Antibody mutations against the Bacillus subtilis arsenical resistance operon repressor

Target repressor (residues written without a prefix): MDETKSELLRKYEQKFKALADQKRLEIMYELCQRGKTCVCDLTEIFEVTQSKLSYHLKILLDANLITKETKGTWSYYDLNDEEVNGLLSEELCCIFRKKGEGDCC

Starting antibody Fv (heavy chain H: and light chain L:, each numbered sequentially): VH: QVQLVQSGAEVKKPGASVKVSCKGSGYNFLFFNLHWVRQAPGQRLEWIGEISPLLTRAKYNQKFKGRVTLTVDISASTAYMELSSLRSEDTAVYYCARDQYGGTLAIWGQGTLVTVSS VL: DVVMTQSPLSLPVTPGEPASISCRSSQSLLHSDGDNYLNWYLQKPGQSPQLLIYGASNRASGVPDRFSGSGSGTDFTLKISRVEAEDVGVYYCMQSFRLPITFGQGTKVEIK

Predicted starting complex, target first:
């Protein structure tokens, strides 16, 4: 699909706006550390209502910074590694990249 | 090499508090969550909670919420677990463990025996 | 809470022979990407637990290849192909799929 320069800039605007929030950065970090996490555990970790959490999750989803999977009645969220790695500096890679056994990047 | 070194054994009376330390070395302390797990004599391992040094945020097993406090001193690369209102059933070995990813506890401290007796 | 159930709870073994330990969870630990949030630990006498297997089937660094994990969803198995004297201790399965993190009862492996 062809994409105009204006539409490309609009997509990046959305991503940077999604990143420009302390709560959303904290959500991304928790997903990085925990792996796939159900919304129920996220609400307990952040001690907020599901509706307040869902507001932030939608912004991150729409920016393609996280992914969503529905399993039964529960939604699970995970960091979108490819997209995040493409946007962030090497300094941030250890903060927002999943680690296998061994040290971070 | 990555290490977690815990404070020494403690003997406490019922109703007192205990604070166990866990010093991390050989890695960037900010970037790994630490978990606390205990083992009473002859019992299974029991998860107490976890703390994120970067976010300074703790999550507790509901069984211990209200009696346990997890903290960190980032400049000292040290985590602390404080358990209050001690009872005889709190007699256990208390471990800290570093989370590699997804709750995978790859590195463990040597354990700290806490004995609660009158 | 997710309940983790191990069997057997006691497993006397003869060195050189295989051993097998079962772990069942009260709910599935499997995500759609194929990851199972199930780990195995060995606690040798007088020592801290040590990680053997993560993600149901991946050996941790430094763990001999005689240890293997298998299973998915709710049923998991740890196998030791040829038990050695240094393998004695208590084996625990653990789930990290849901909070709180929970462990099985443990399986005590000891030499006959």
């Amino acid at each position: 699909m062809d994409e105009t320069k204006s539409e490309l800039l609009r997509k990046y605007e959305q991503k940077f706006k999604a990143l420009a929030d302390q709560k959303r950065l904290e959500i991304m970090y928790e997903l990085c550390q925990r792996g796939k996490t159900c919304v129920c555990d996220l609400t307990e970790i952040f001690e907020v209502t599901q509706s307040k959490l869902s507001y932030h999750l939608k912004i991150l989803l729409d920016a393609n910074l996280i992914t969503k999977e529905t399993k039964g009645t529960w939604s699970y969220y995970d960091l979108n590694d490819e997209e995040v790695n493409g946007l962030l500096s090497e300094e941030l890679c250890c903060i927002f990249r999943k680690k296998g056994e061994g040290d971070c990047c | 090499q990555v290490q977690l070194v815990q404070s020494g054994a403690e003997v406490k009376k019922p109703g007192a508090s205990v604070k166990v330390s866990c010093k991390g070395s050989g890695y960037n302390f900010l970037f790994f969550n630490l978990h606390w797990v205990r083992q009473a004599p002859g019992q299974r391992l029991e998860w107490i909670g976890e703390i994120s040094p970067l976010l300074t945020r703790a999550k507790y097993n509901q069984k211990f919420k209200g009696r346990v406090t997890l903290t960190v001193d980032i400049s000292a690369s040290t985590a602390y677990m404080e358990l209050s209102s001690l009872r005889s059933e709190d007699t256990a070995v208390y471990y800290c463990a570093r989370d590699q990813y997804g709750g995978t506890l790859a590195i463990w401290g040597q354990g700290t025996l806490v004995t609660v007796s009158s | 809470d997710v309940v983790m159930t191990q069997s057997p709870l006691s497993l006397p073994v003869t060195p050189g022979e295989p051993a097998s330990i079962s772990c069942r969870s009260s709910q599935s630990l499997l995500h759609s990407d194929g990851d199972n949030y199930l780990n195995w630990y060995l606690q040798k006498p007088g020592q801290s637990p040590q990680l053997l297997i993560y993600g149901a089937s991946n050996r941790a660094s430094g763990v001999p290849d005689r240890f293997s994990g298998s299973g998915s969803g709710t049923d998991f198995t740890l196998k030791i192909s040829r038990v050695e004297a240094e393998d004695v201790g208590v084996y625990y399965c653990m789930q990290s799929f849901r909070l709180p993190i929970t462990f099985g009862q443990g399986t005590k492996v000891e030499i006959k």

All structures and binding outcomes here are computed predictions, not measurements.

1. What follows from H:N33Y, L:S32N and L:L99N? H:N33 grazes Y29 and Q33, L:S32 hydrogen-bonds to E69, and L:L99 rests against D41 and I45. Result: Predicted affinity falls, and the starting design remains the current lead. No reliable pose emerges, so contacts cannot explain the drop.

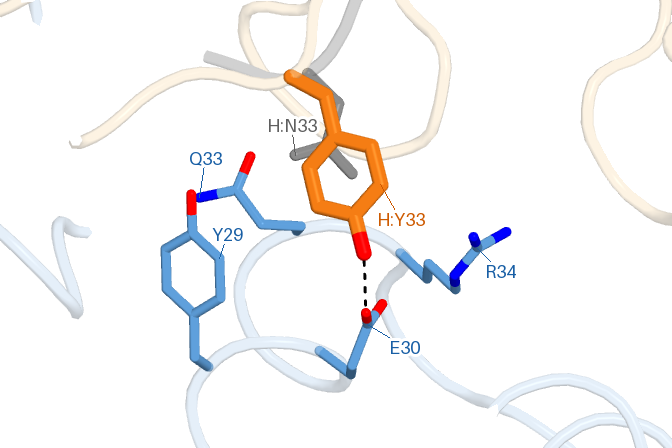
H:N33Y beside Y29, E30, Q33 and R34, with the old side chain gray, the new one orange and target residues blue. Throughout, dashed lines are the polar contacts of just the one model drawn; the text follows the consensus of the predictions, so the two can differ.

2. How do H:N33L, H:Y101D and L:L30Q fare? H:N33 lies near Y29 and Q33, H:Y101 contacts G35 and K98, and the L:L30 backbone hydrogen-bonds to K71. Result: The calculation disfavors this candidate, which is dropped. Its pose is uncertain, though replacing an aromatic ring with a short acid may cost packing.

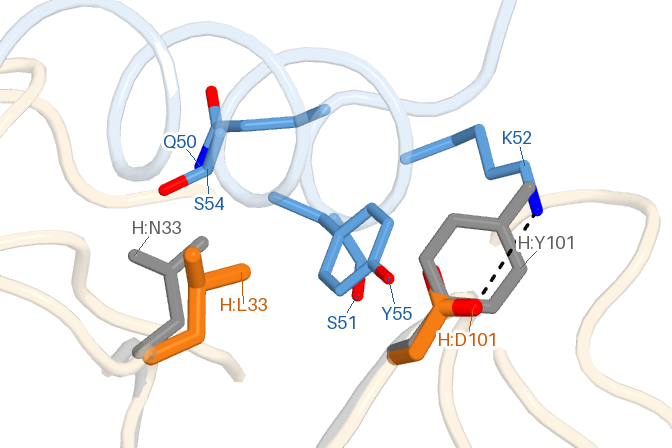
H:Y101D and H:N33L with Q50, K52 and Y55, the earlier binder superimposed.

3. What about H:R57L, H:Y101D, H:G102Y and L:D33Q? H:R57 forms a salt bridge with E26, as L:D33 does with K36. H:Y101 meets G35 and K98, and H:G102 shares a backbone hydrogen bond with Q33. Result: Predicted affinity falls, so the current lead stays. There is no dependable pose, but removing two salt-bridging side chains and the ring is a plausible cause.

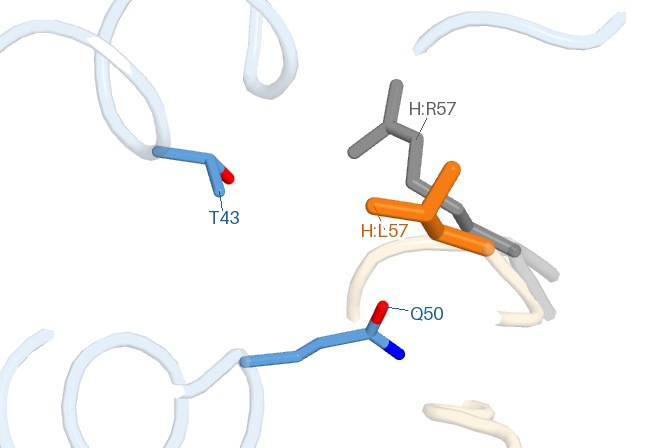
H:R57L with T43 and Q50, the earlier binder superimposed.

4. What do H:Q100D, H:G102K and L:H31F do? H:Q100 skims K99 to E101, H:G102 bonds to the Q33 backbone, and L:H31 sits against K36 and Y76. Result: Predicted affinity is about level, and nothing is kept. The lysine retains the backbone bond and reaches R34 and G35, while the phenylalanine adds E69. Packing lost by H:Y101 and L:S32 may offset these gains.

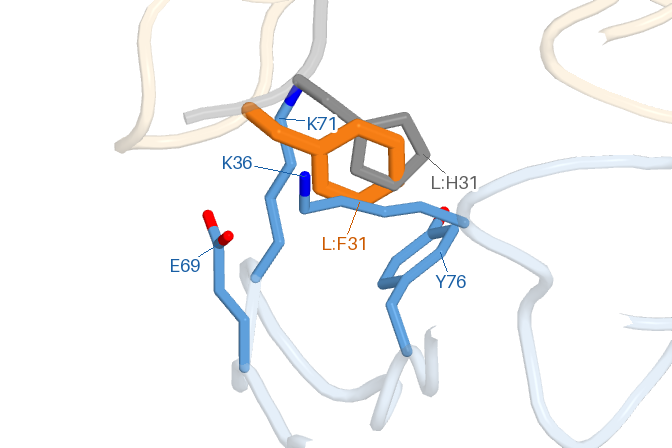
L:H31F among K36, E69, K71 and Y76.

5. What if L:H31F comes with H:N33F and H:Q100L? L:H31 contacts K36 and Y76, whereas H:N33 only brushes Y29 and Q33, and H:Q100 the K99 loop. Result: The candidate is favored by the calculation and becomes the current lead. H:F33 lies against Y29, E30, Q33 and R34, L:F31 adds E69 and K71, and H:L100 makes only glancing contact. Covering the helix with a ring may help, although no mutation is isolated.

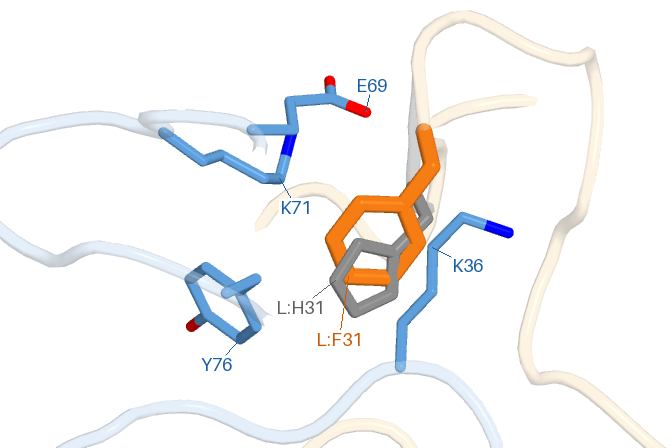
L:H31F with K36, E69, K71 and Y76.

6. How does the design respond to H:D99A, H:G102K and H:G103I? In this third heavy-chain binding loop, H:D99 grazes Q33, H:G102 bonds to the Q33 backbone, and H:G103 has no lasting contact. Result: Predicted affinity rises sharply, and all three mutations are carried forward. H:I103 leans on R34, H:K102 keeps the backbone bond, and H:A99 has no steady partner. Elsewhere, H:Y27 and H:N28 engage the target's tail at C104 and C105. Added packing and a more positive loop may suit the acidic residues around this site, but the credit cannot be divided.

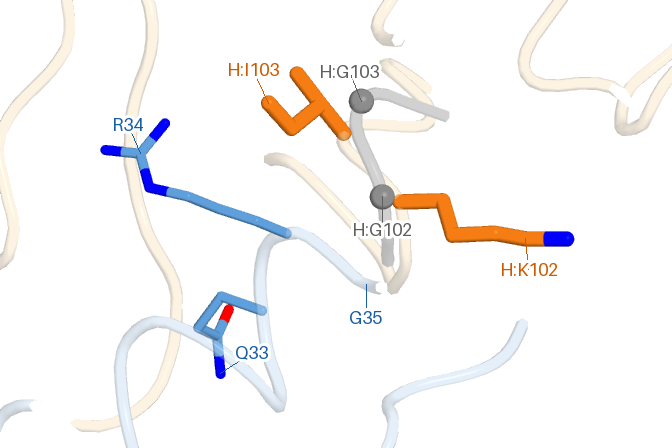
H:G102K and H:G103I near Q33, R34 and G35.

7. What is the effect of H:F32N, H:T56N and L:F97I? H:F32 lies on K99, D103 and C104, L:F97 lies on K71 and Y76, and H:T56 has no steady partner. Result: The calculation shows no clear preference, leaving the current lead in place. H:N32 keeps K99 and hydrogen-bonds to the C105 backbone, L:I97 scarcely reaches the target, and H:N56 stays clear. New hydrogen bonds may balance the lost aromatic packing.

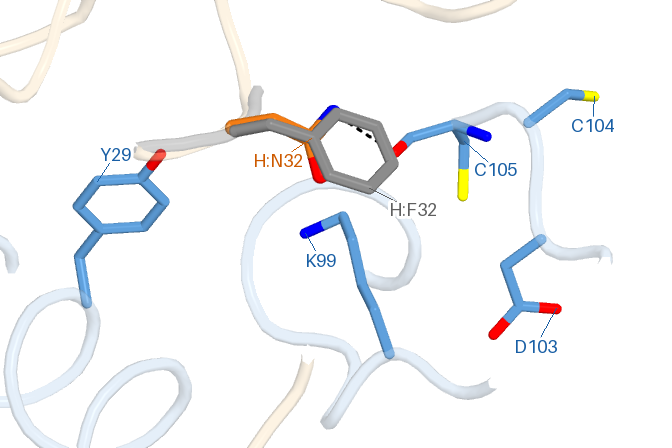
H:F32N with K99, D103, C104 and C105.

8. What happens when H:F32N and L:F97I are joined by L:A56G instead? The phenylalanines contact the tail and the K71/Y76 strands respectively, while L:A56 is off the interface. Result: Predicted affinity hardly moves, and the candidate is set aside. The C105 bond reappears and L:G56 makes no steady contact, suggesting the same even trade.

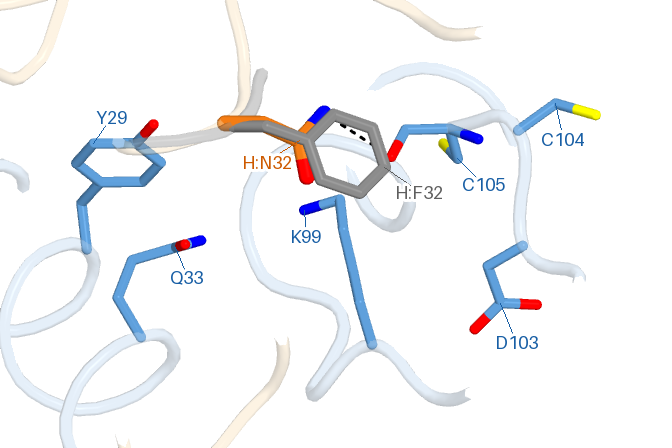
H:F32N near Y29, Q33, K99 and C105.

9. Where do H:F31I, L:F97W and L:L99N take the design? H:F31 covers C94, I95 and C105, L:F97 meets K71 and Y76, and L:L99 contacts D41 and I45, with a backbone bond to D41. Result: These mutations are disfavored by the calculation and discarded. H:I31 preserves its contacts and L:W97 bonds to the K36 backbone, but L:N99 loses D41 and I45. Candidate 1 also carries L:L99N, hinting that a polar amide is a poor partner for nonpolar I45.

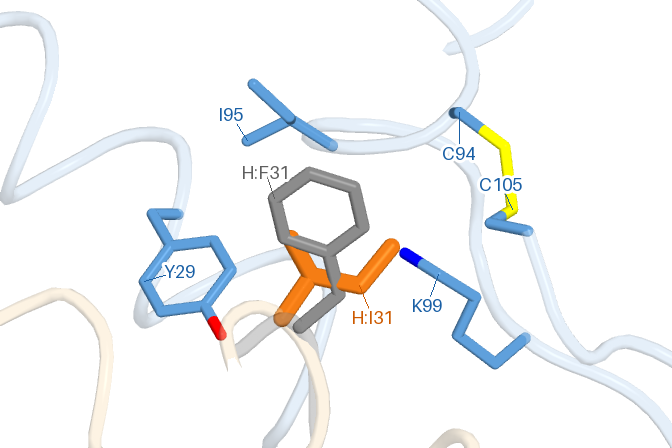
H:F31I beside Y29, C94, I95, K99 and C105.

10. What comes of H:F31L, H:F32K and L:Y37E? H:F31 touches C94, I95 and C105, and H:F32 touches K99, D103 and C104. L:Y37 rests on G35 and K36, hydrogen-bonding to the latter's backbone. Result: Predicted affinity falls steeply, and the current lead stands. H:L31 retains only a backbone bond to Y29, H:K32 and L:E37 make faint contact, and H:N28 releases the tail. Removing three packed rings together probably explains the size of the loss.

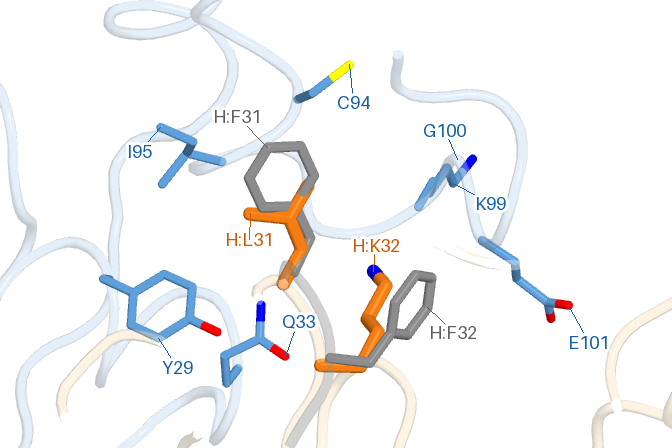
H:F31L and H:F32K with Y29, Q33, C94, I95 and K99.

11. How do H:N28S, H:F32Y, H:L34I and L:F97P compare with the current lead? H:N28 and H:F32 hold the tail, L:F97 contacts K71 and Y76, and H:L34 has no stable contact. Result: Predicted affinity is essentially unchanged, so none is adopted. H:S28 hydrogen-bonds to D103 and C105, and H:Y32 retains K99 and D103, perhaps compensating as L:P97 withdraws from the strands.

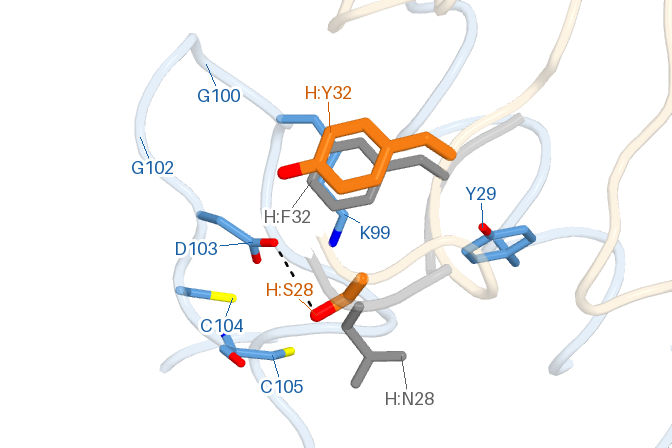
H:F32Y and H:N28S near K99, D103, C104 and C105.

12. What do H:F32N, H:F33W, H:L34I and H:K102R yield? H:F32 lies on the tail and H:F33 on Y29, E30 and Q33. H:K102 bonds to the Q33 backbone, and H:L34 is off the interface. Result: The calculation rates this candidate about equal, and it is not kept. H:N32 bonds to C105 and H:W33 adds R34. H:R102 preserves the Q33 bond, presumably because that bond involves no side chain.

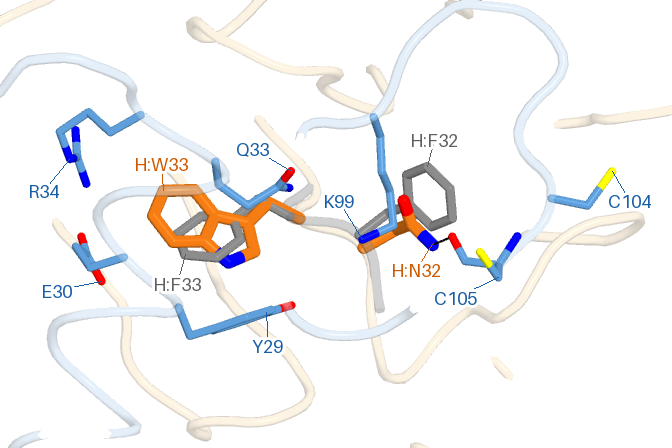
H:F32N and H:F33W with Y29, E30, Q33, R34 and C105.

13. What if H:F32N and L:F97I accompany L:P100R and L:I101L? The phenylalanines meet the tail and the strands, while neither L:P100 nor L:I101 steadily touches the target. Result: Predicted affinity rises, making this the current lead. H:N32 bonds to C105, and H:K59 gains hydrogen bonds to the E44 and I45 backbones plus a salt bridge with E47. Comparison with candidates 7 and 8 points to L:R100, L:L101 or both. Neither makes steady contact, so their effect is probably indirect.

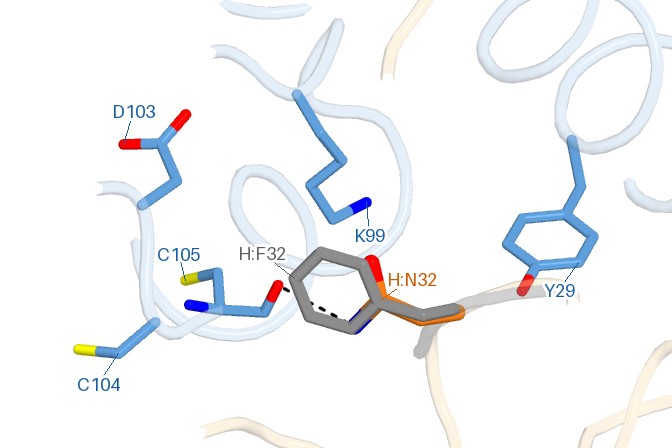
H:F32N beside Y29, K99, C104 and C105.

14. How do H:F33T, H:L54F and H:L100D fare? H:F33 covers Y29, E30 and Q33, H:L54 touches Y29, and H:L100 now lies along K99 to E101. Result: Predicted affinity holds about steady, and the current lead is retained. H:T33 only grazes Q33 and H:D100 keeps just G100, while H:F54 adds I95. Either that packing compensates, or the H:F33 ring matters less than its contacts suggest.

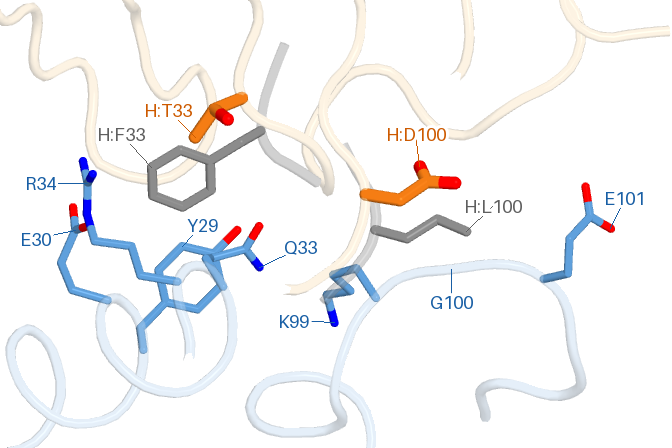
H:L100D and H:F33T with Y29, Q33, K99, G100 and E101.

Candidate 13, which inherits the mutations of candidates 5 and 6, is the overall best, with predicted affinity far above the start: VH: QVQLVQSGAEVKKPGASVKVSCKGSGYNFLFNFLHWVRQAPGQRLEWIGEISPLLTRAKYNQKFKGRVTLTVDISASTAYMELSSLRSEDTAVYYCARALYKITLAIWGQGTLVTVSS VL: DVVMTQSPLSLPVTPGEPASISCRSSQSLLFSDGDNYLNWYLQKPGQSPQLLIYGASNRASGVPDRFSGSGSGTDFTLKISRVEAEDVGVYYCMQSIRLRLTFGQGTKVEIK

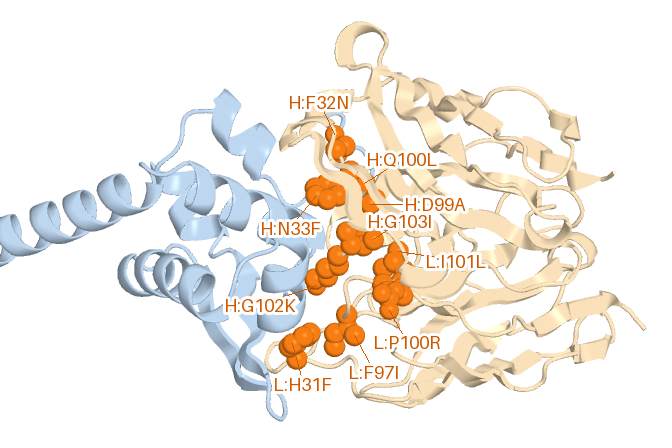
The whole final complex, with the target pale blue, the binder pale orange and side chains that differ from the start as orange spheres.

Against this target, the predictions favor nonpolar side chains on the helices: H:F31 on C94 and I95, H:F33, H:L54 and H:L55 around Y29, H:I103 on R34, and L:L99 on I45. They also favor aromatics around G35, K36 and the strands, supplied by H:Y101, L:Y37 and L:F31. Complementary charges complete the modelled interface, pairing H:R57 with E26 and E30, H:K59 with E47, L:R98 with D41, H:E50 with R34, and L:D33 with K36. The tail accepts either a ring or a hydrogen-bonding asparagine at H:32, and L:97 tolerates smaller residues.

The calculation disfavors combinations that put asparagine at L:99, put aspartate at H:101, or strip the rings from H:31, H:32 and L:37 together. Because mutations always come in groups, these preferences at individual positions remain inferences.